A site that combines a glycine-rich loop, exposed prolines and scattered charges of both signs poses a mixed chemical problem: a binder must find partners for bare backbone, cover nonpolar surface and accommodate charged side chains, all from one small fold. Here that site belonged to 4-diphosphocytidyl-2-C-methyl-D-erythritol kinase from Xanthomonas axonopodis pv. citri, and the binder was an 89-residue helical miniprotein. Every structure and binding effect described here was computed, and none was measured.

Target sequence: MDRIALMDAPDTDWSAWPAPAKLNLFLQITGRRADGYHLLQTVFRLLDWGDTVHLRVRSGGQIRRVGESLPGVAEDDDLVIRAARLLQSATGAQAGAEIRVDKRIPAGGGFGGGSSDAATVLVALNALWGLGLAADALAELGLQLGADVPVFVRGHNAWAEGVGEQLTPISLPEAAYLLVDPGVHVPTPALFRSQELTRDAAPAKIADFASGSLLDNAFEPVLRRREPAVEAVFQALSRVGTPRLTGSGSGCFVEFATRAAAEQALAQLPGGLRAWVAEGASHSPLLDARDARQV

Starting binder: MKKDFDFYFNMMFSDIIAFVLGFGDEDNPDDYKLARKLYRKFRKEFRKKYRDEVKKMDFKEFRKLFRKKFREFYEEHIDEFLEELEEEQ

This is the structural model for those sequences.
């Protein structure tokens, strides 16, 4: 992508950019930094399913979200707006953009929807504005927006440490997942302050995960005790497999070897659950969209 | 204008959001609501207590003091704000 190309086409038509969801295949809290952030270890599993972020370039530097806004979030607090403005500030870019997000990832579910949308804005506008930033620079900007944003910028399944930003790429076997959104939101500070939360887990190694010994999510006992809706989902899912929590919740999942097995399990669930099937991705579809524009 | 104190304070809301969100889902509306409630009360108390000192600071000094005092405020008051948020639901 050439910076001169942006000057030749001040406005563009809409382009579509994937923003995949993720799962945490385990999660533990190992400590707390002096500045108050919690330290964790997890594996991020990117999915082949998620939001679609639509972007079009506008002259004049204005950044606007069009269509649906996030409930209860002012425009200046909106992560996709903040991502675009951060990129302008960091690079001096004079172009603006309009942003529309086709949301499929449930808000507040632990599936990473907001972080993925923001990462997609960074990667897409880097390309559309011809800025030429390397992945490391975009991930560093992403960290200023949220701890999960860097894994979506880099677009690989990863072992993660620190506050979620110290990423080591990892290969994961093919898998499909039955996903359920219980539809409850719990403030993240409330989870971290719960008496049931283990905050001092002994640090693990990637080999411990590869052996299959790391499957637990530290927030799971907290949410199951606190939220009857989460417990009910766990009970329903236990009939078709081993339910697990993703992120800080409240989203739940069951892993299957194949999509067909996951679809069969979905058909056995009680009616009325917000449930669906997604497959694990070998890498983010965002990278494919980025690479397709680099011809 | 040499210093725009409203600009300084508004720039710090990003830091409060990032701290409250931590590892949480970035589109969790409860975390945003909580961050805004914390910011409003802390900003008011911080401005009242440090108004004269802030006039003598550059932004780097302001941010360092703001972050330190916000962390203290958060640890002191967060349980009250969580209880209030639950009562609204």
């Amino acid at each position: 992508m050439d910076r001169i190309a942006l000057m030749d086409a001040p406005d563009t038509d809409w382009s579509a950019w994937p923003a995949p969801a993720k799962l945490n295949l385990f999660l533990q809290i190992t400590g707390r930094r002096a500045d108050g952030y919690h330290l964790l270890q997890t594996v991020f599993r990117l999915l082949d399913w998620g939001d679609t972020v639509h972007l079009r370039v506008r002259s004049g530097g204005q950044i606007r979200r069009v269509g649906e806004s996030l409930p209860g979030v002012a425009e200046d607090d909106d992560l996709v707006i903040r991502a675009a403005r951060l990129l302008q500030s960091a690079t001096g870019a004079q172009a603006g953009a309009e942003i529309r997000v086709d949301k499929r990832i449930p808000a507040g579910g632990g599936f990473g929807g907001g972080s993925s949308d923001a990462a997609t804005v960074l990667v897409a506008l880097n390309a559309l504005w011809g800025l030429g930033l390397a992945a490391d620079a975009l991930a560093e900007l992403g960290l200023q927006l949220g701890a999960d944003v860097p894994v979506f910028v880099r677009g690989h399944n990863a072992w993660a440490e620190g506050v979620g930003e110290q990423l080591t790429p990892i290969s994961l076997p093919e898998a499909a997942y039955l996903l359920v959104d219980p539809g409850v939101h719990v403030p993240t500070p409330a989870l971290f302050r719960s008496q049931e939360l283990t905050r001092d887990a002994a640090p693990a190694k990637i080999a411990d995960f590869a052996s299959g010994s790391l499957l637990d999510n530290a927030f799971e006992p907290v949410l199951r005790r606190r939220e009857p809706a989460v417990e009910a989902v766990f009970q329903a899912l236990s009939r078709v497999g081993t339910p697990r929590l993703t992120g800080s919740g409240s989203g739940c999942f069951v892993e299957f070897a194949t999509r067909a097995a996951a679809e069969q399990a979905l058909a056995q669930l009680p009616g009325g659950l917000r449930a669906w099937v997604a497959e694990g991705a070998s890498h983010s579809p965002l990278l494919d969209a980025r690479d397709a524009r680099q011809v | 204008m040499k210093k725009d104190f409203d600009f300084y304070f508004n720039m710090m809301f990003s830091d409060i959001i990032a701290f409250v969100l931590g590892f949480g889902d970035e589109d969790n509306p409860d975390d945003y609501k909580l961050a805004r409630k914390l910011y409003r009360k802390f900003r008011k108390e911080f401005r009242k207590k440090y108004r004269d000192e802030v006039k003598k600071m550059d932004f780097k000094e302001f941010r360092k003091l703001f972050r330190k005092k916000f962390r203290e405020f958060y640890e002191e008051h967060i349980d009250e704000f969580l209880e209030e948020l639950e009562e609204e639901q």

The starting design, which served as the first lead, met the target with three helices and the loop joining the first two. Each candidate was made from the current lead and compared with it.

The first candidate changed I to D at position 17, in helix 1, where isoleucine rested against target D77. Predicted binding was essentially unchanged, and the current lead stayed. The aspartate brought a like charge near target D77, and binder F23 lost contact with target L27 and F44, yet neither change carried an evident cost.

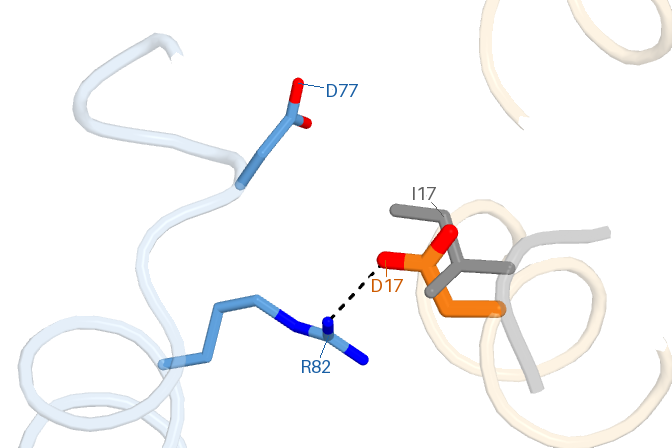
I to D at position 17 near target D77 and R82, with the old side chain gray, the new one orange and target residues blue. In every panel, a dashed line is a polar contact in that particular model; the text goes by what most predictions agree on, which may be fewer bonds.

The next candidate combined N to R at position 10 with R to K at position 67. Neither original residue touched the target consistently. The predicted effect was positive, and this became the current lead. The new side chains also lacked lasting contacts, while binder F23 exchanged target F44 for F192. The contacts did not explain the gain, and neither substitution could be credited alone.

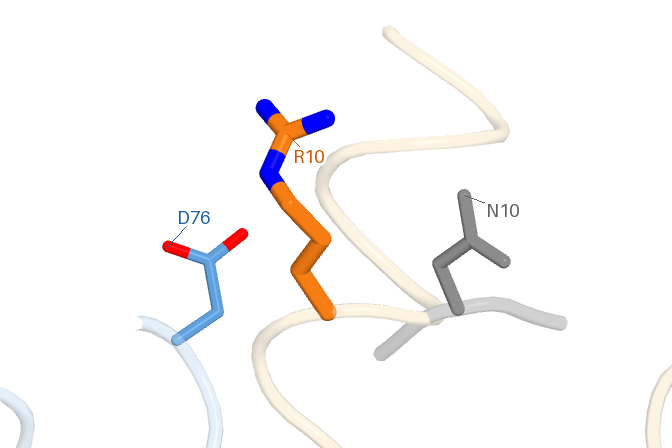
N to R at position 10, shown with target D76.

In helix 3, R to I at position 71 replaced an arginine lying against target D35. There was no appreciable predicted change, so the substitution was left behind. Isoleucine touched the same aspartate, suggesting that a positive charge was dispensable here.

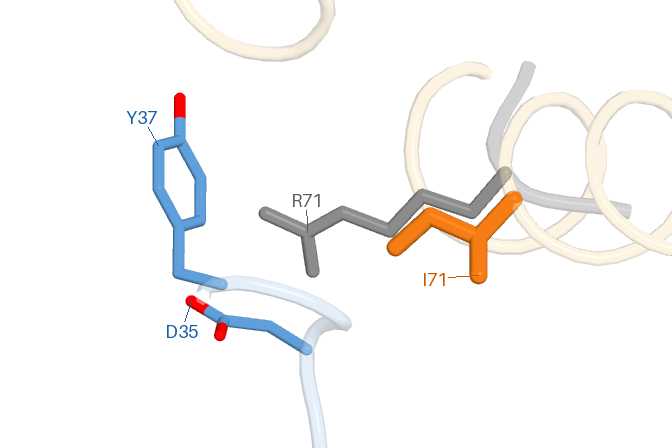
R to I at position 71, beside target D35 and Y37.

F to I at position 13 removed a helix 1 ring that leaned on target D77. The predicted effect was neutral, and the current lead was retained. Isoleucine only grazed that aspartate, so the ring's contact had probably contributed little.

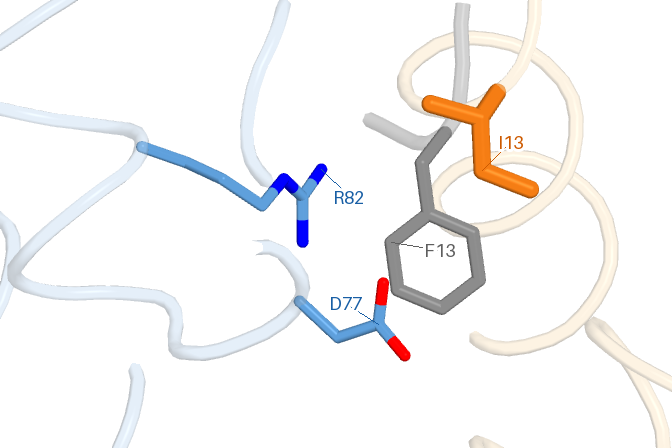
F to I at position 13, with target D77 and R82.

Further along that helix, F to M at position 19 altered the residue resting on target Y37. A predicted loss followed, and phenylalanine stayed. Methionine still reached the tyrosine, but a flexible chain was probably a poorer partner for it than a flat, rigid ring.

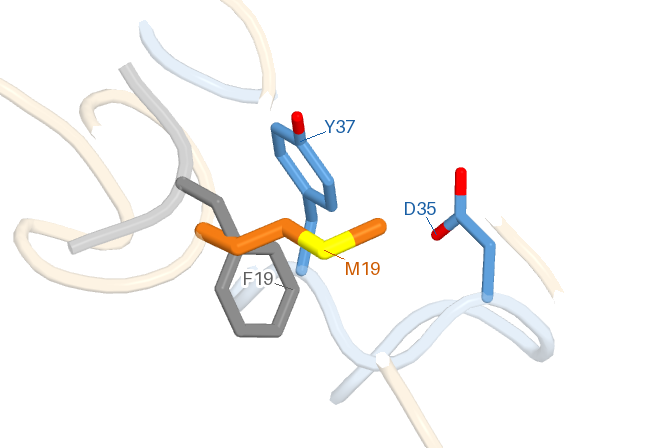
F to M at position 19, near target D35 and Y37.

S to V at position 14, also in helix 1, replaced a serine hydrogen-bonded to target R82. The predicted effect was negative, and the candidate was set aside. Valine made only glancing contact with target R82 and Q144. Its side chain cannot accept a hydrogen bond from arginine, which plausibly accounted for the loss.

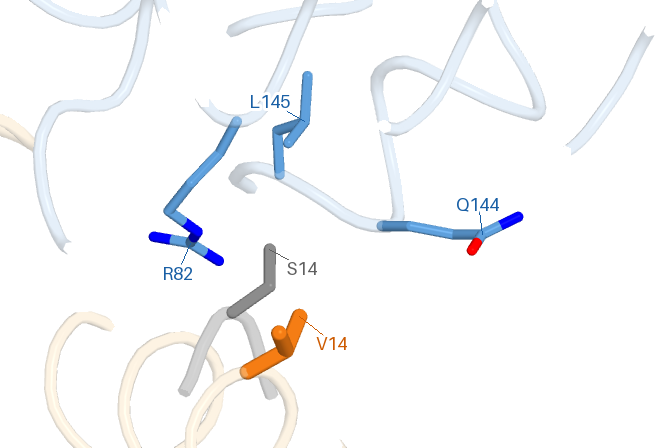
S to V at position 14, with target R82, Q144 and L145.

Another candidate paired S to N at position 14 with F to T at position 23. The serine bonded to target R82, while the phenylalanine, in the binder's loop, nestled among target H38, L39, L40, V163 and F192. Predicted binding held level, and neither substitution was kept. Asparagine preserved the hydrogen bond, whereas threonine retained only target L40. The ring's broad contact may have mattered less than it appeared to, although the two effects could have offset each other.

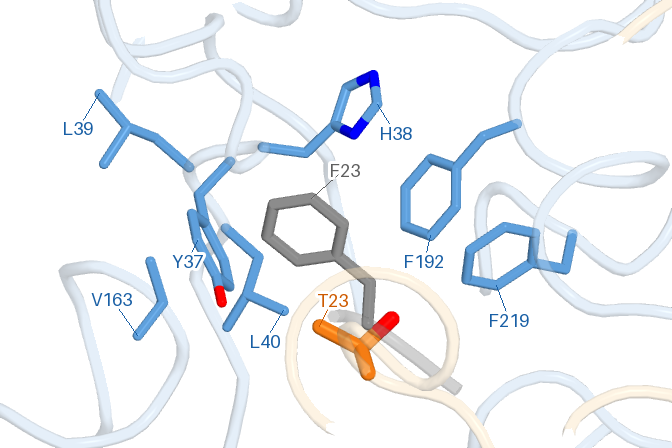
F to T at position 23, among target H38, L39, L40, V163 and F192.

Near the end of helix 3, E to D at position 86 shortened a side chain that formed a salt bridge with target R226. Neither a gain nor a loss was predicted, and glutamate remained. Aspartate scarcely reached the arginine. The bridge was apparently worth little, as is common for ion pairs that compete with water.

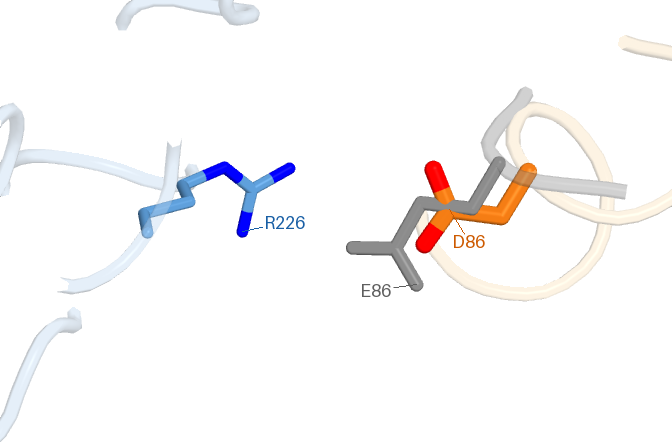
E to D at position 86, opposite target R226.

F to Y at position 19 added a hydroxyl to the ring lying against target Y37. The predicted effect was negligible, leaving the current lead in place. The new tyrosine contacted target G36 and Y37. Set beside the methionine result, this suggested that the aromatic ring was the useful feature.

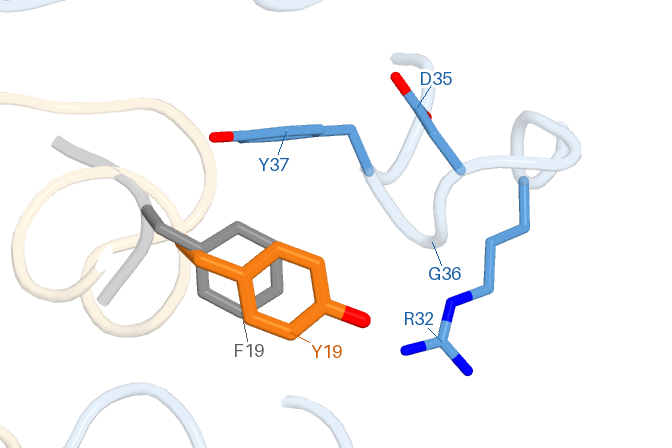
F to Y at position 19, with target R32, D35, G36 and Y37.

D to S at position 27 came together with D to E at position 31. Binder D27, in the loop, formed a salt bridge with target K103 and hydrogen bonds to the backbone of G108 and G114. Binder D31, in helix 2, touched target P187 and bonded to T188. The pair produced a predicted loss and was dropped. Glutamate kept the bonds to target T188 and added one to H185, but serine merely brushed the glycine-rich loop. Losing a carboxylate suited to both lysine and backbone amides was the likelier cause, though neither substitution was tested alone.

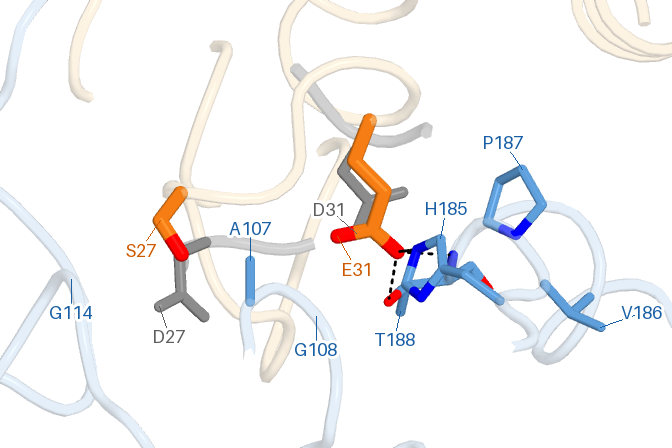
D to S at position 27 and D to E at position 31, with target G108, G114, H185 and T188.

L to K at position 82 changed a helix 3 residue that covered target P187, P189 and A190. The predicted loss was large, and leucine was retained. The candidate could not be placed reliably on the target, so its contacts were unknown. Presumably a charged amine was ill suited to this nonpolar patch, which offered little to replace its surrounding water.

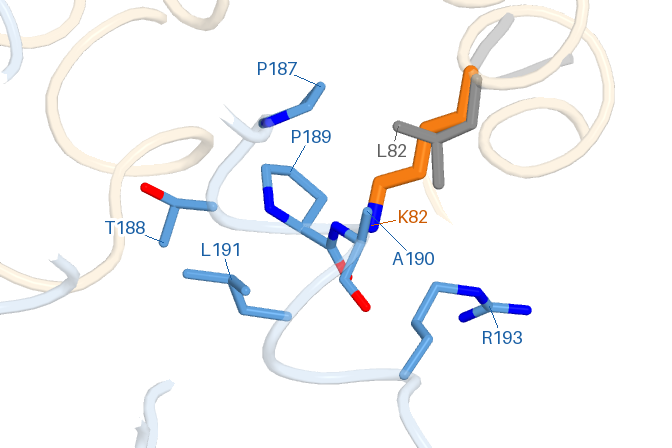
L to K at position 82, overlaid on the earlier design's pose near target P187, P189 and A190.

L to Y at position 21, in helix 1, replaced a leucine that only skimmed target T188. The result was a predicted gain, and the candidate became the current lead. Tyrosine likewise hardly touched that threonine. Elsewhere, binder F23 traded target F192 for N24 and F44, and binder Y32 bonded to the backbone of target A74. The benefit may have been indirect, since the tyrosine's own contacts did not explain it.

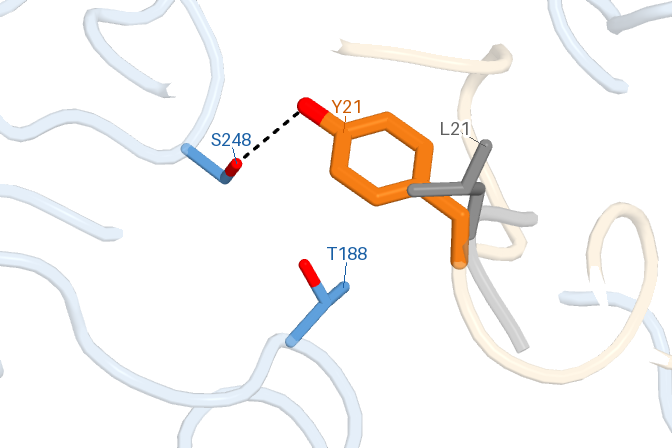
L to Y at position 21, with target T188 and S248.

In the binder's loop, E to G at position 26 removed a carboxylate lying near target D148. The predicted effect was positive, and the substitution joined the current lead. Glycine made only faint contact with target L79, but binder Y21 now hydrogen-bonded to target R82 and the backbone of L145, and binder S14 settled against the same arginine. Relief of charge repulsion was a likely reason, perhaps helped by glycine's backbone freedom.

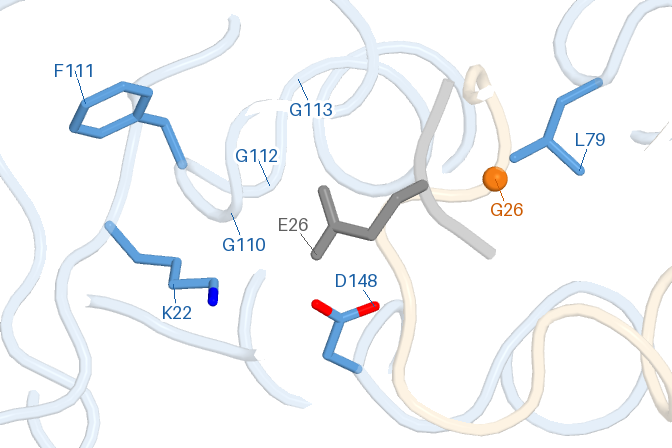
E to G at position 26, near target K22, L79 and D148.

F to K at position 19 exchanged the ring that now rested on target G36 and Y37. The predicted effect was strongly negative, and the candidate was discarded. Lysine still touched target Y37, but binder Y21 and Y32 lost their hydrogen bonds to target R82. As with methionine, a flexible chain seemed unable to stand in for a ring, and confining a charge may have added to the cost.

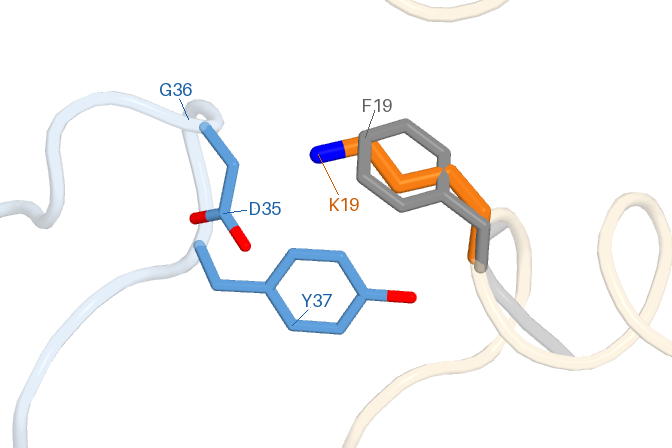
F to K at position 19, beside target D35, G36 and Y37.

R to F at position 71 again replaced the arginine next to target D35. Predicted binding stayed about the same, as did the current lead. Phenylalanine spread over target R32, D35 and G36, while binder Y74 lost contact with target P189. Together with the isoleucine result, this pointed to a tolerant position.

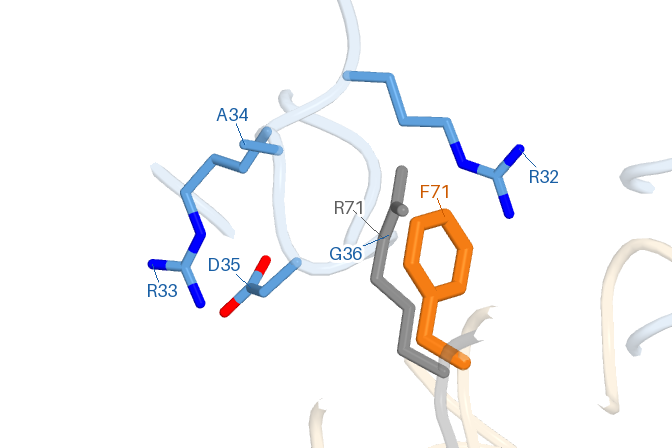
R to F at position 71, with target R32, D35 and G36.

F to Y at position 19 was then combined with D to Q at position 30. The phenylalanine lay against target G36 and Y37, and the aspartate, in helix 2, against target P187. No net change was predicted, and the pair was not adopted. Tyrosine stayed on target Y37 and bonded to the backbone of D35, while glutamine touched target H185 and P187. Keeping the ring again appeared sufficient.

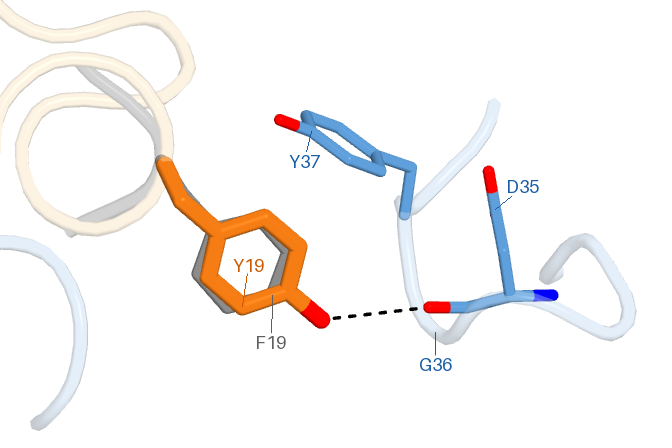
F to Y at position 19, near target D35, G36 and Y37.

S to F at position 14 was accompanied by D to T at position 15. The serine touched and hydrogen-bonded to target R82, whereas the aspartate had no regular partner on the target. This brought a predicted loss, and the current lead stood. Phenylalanine lay against the arginine without bonding to it, threonine found no lasting contact, and binder Y21 lost its bond to target R82 and its packing against L145. The pattern resembled the valine result, although position 15 could have contributed.

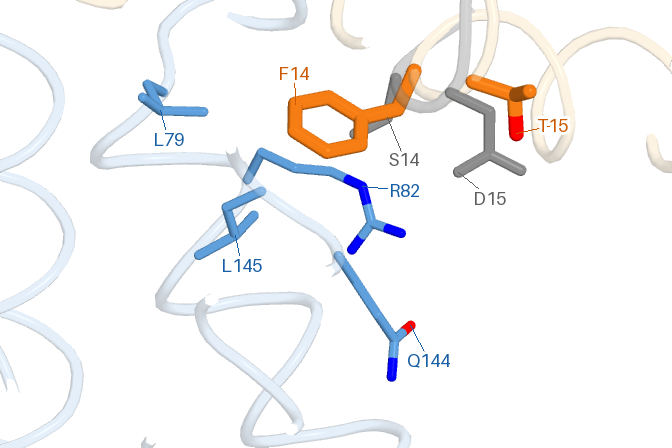
S to F at position 14 and D to T at position 15, with target L79, R82, Q144 and L145.

The best design overall carried N to R at position 10, L to Y at position 21, E to G at position 26 and R to K at position 67. Its predicted gain over the start was large, and its interface was modelled with confidence.

Final binder: MKKDFDFYFRMMFSDIIAFVYGFGDGDNPDDYKLARKLYRKFRKEFRKKYRDEVKKMDFKEFRKLFKKKFREFYEEHIDEFLEELEEEQ

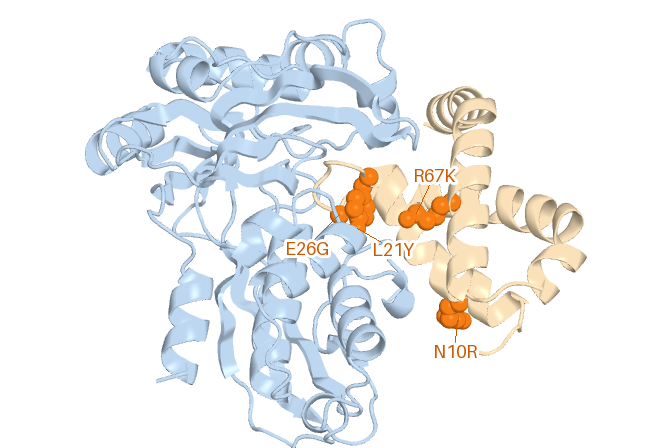
The final complex, with the target pale blue, the binder pale orange and side chains that differ from the start as orange spheres.

The predictions most clearly favored a binder with an aromatic ring at position 19 against target Y37, and a nonpolar residue such as leucine at position 82 over target P187, P189 and A190. Around target R82, they favored a small hydrogen-bonding residue at position 14 and tyrosine at position 21, whose bond appeared only after position 26 changed. In the binder's loop, they preferred glycine to glutamate at position 26, near target D148, and probably aspartate at position 27 to engage target K103 and the glycine-rich backbone. Binder R10 and K67 were favored as a pair, for no evident structural reason.

Binder positions 13, 17, 71 and 86 tolerated the substitutions tried, as did 23 and 30 within paired changes. What the predictions disfavored was lysine at position 19 or 82, a flexible chain in place of the ring at 19, and a nonpolar side chain at 14.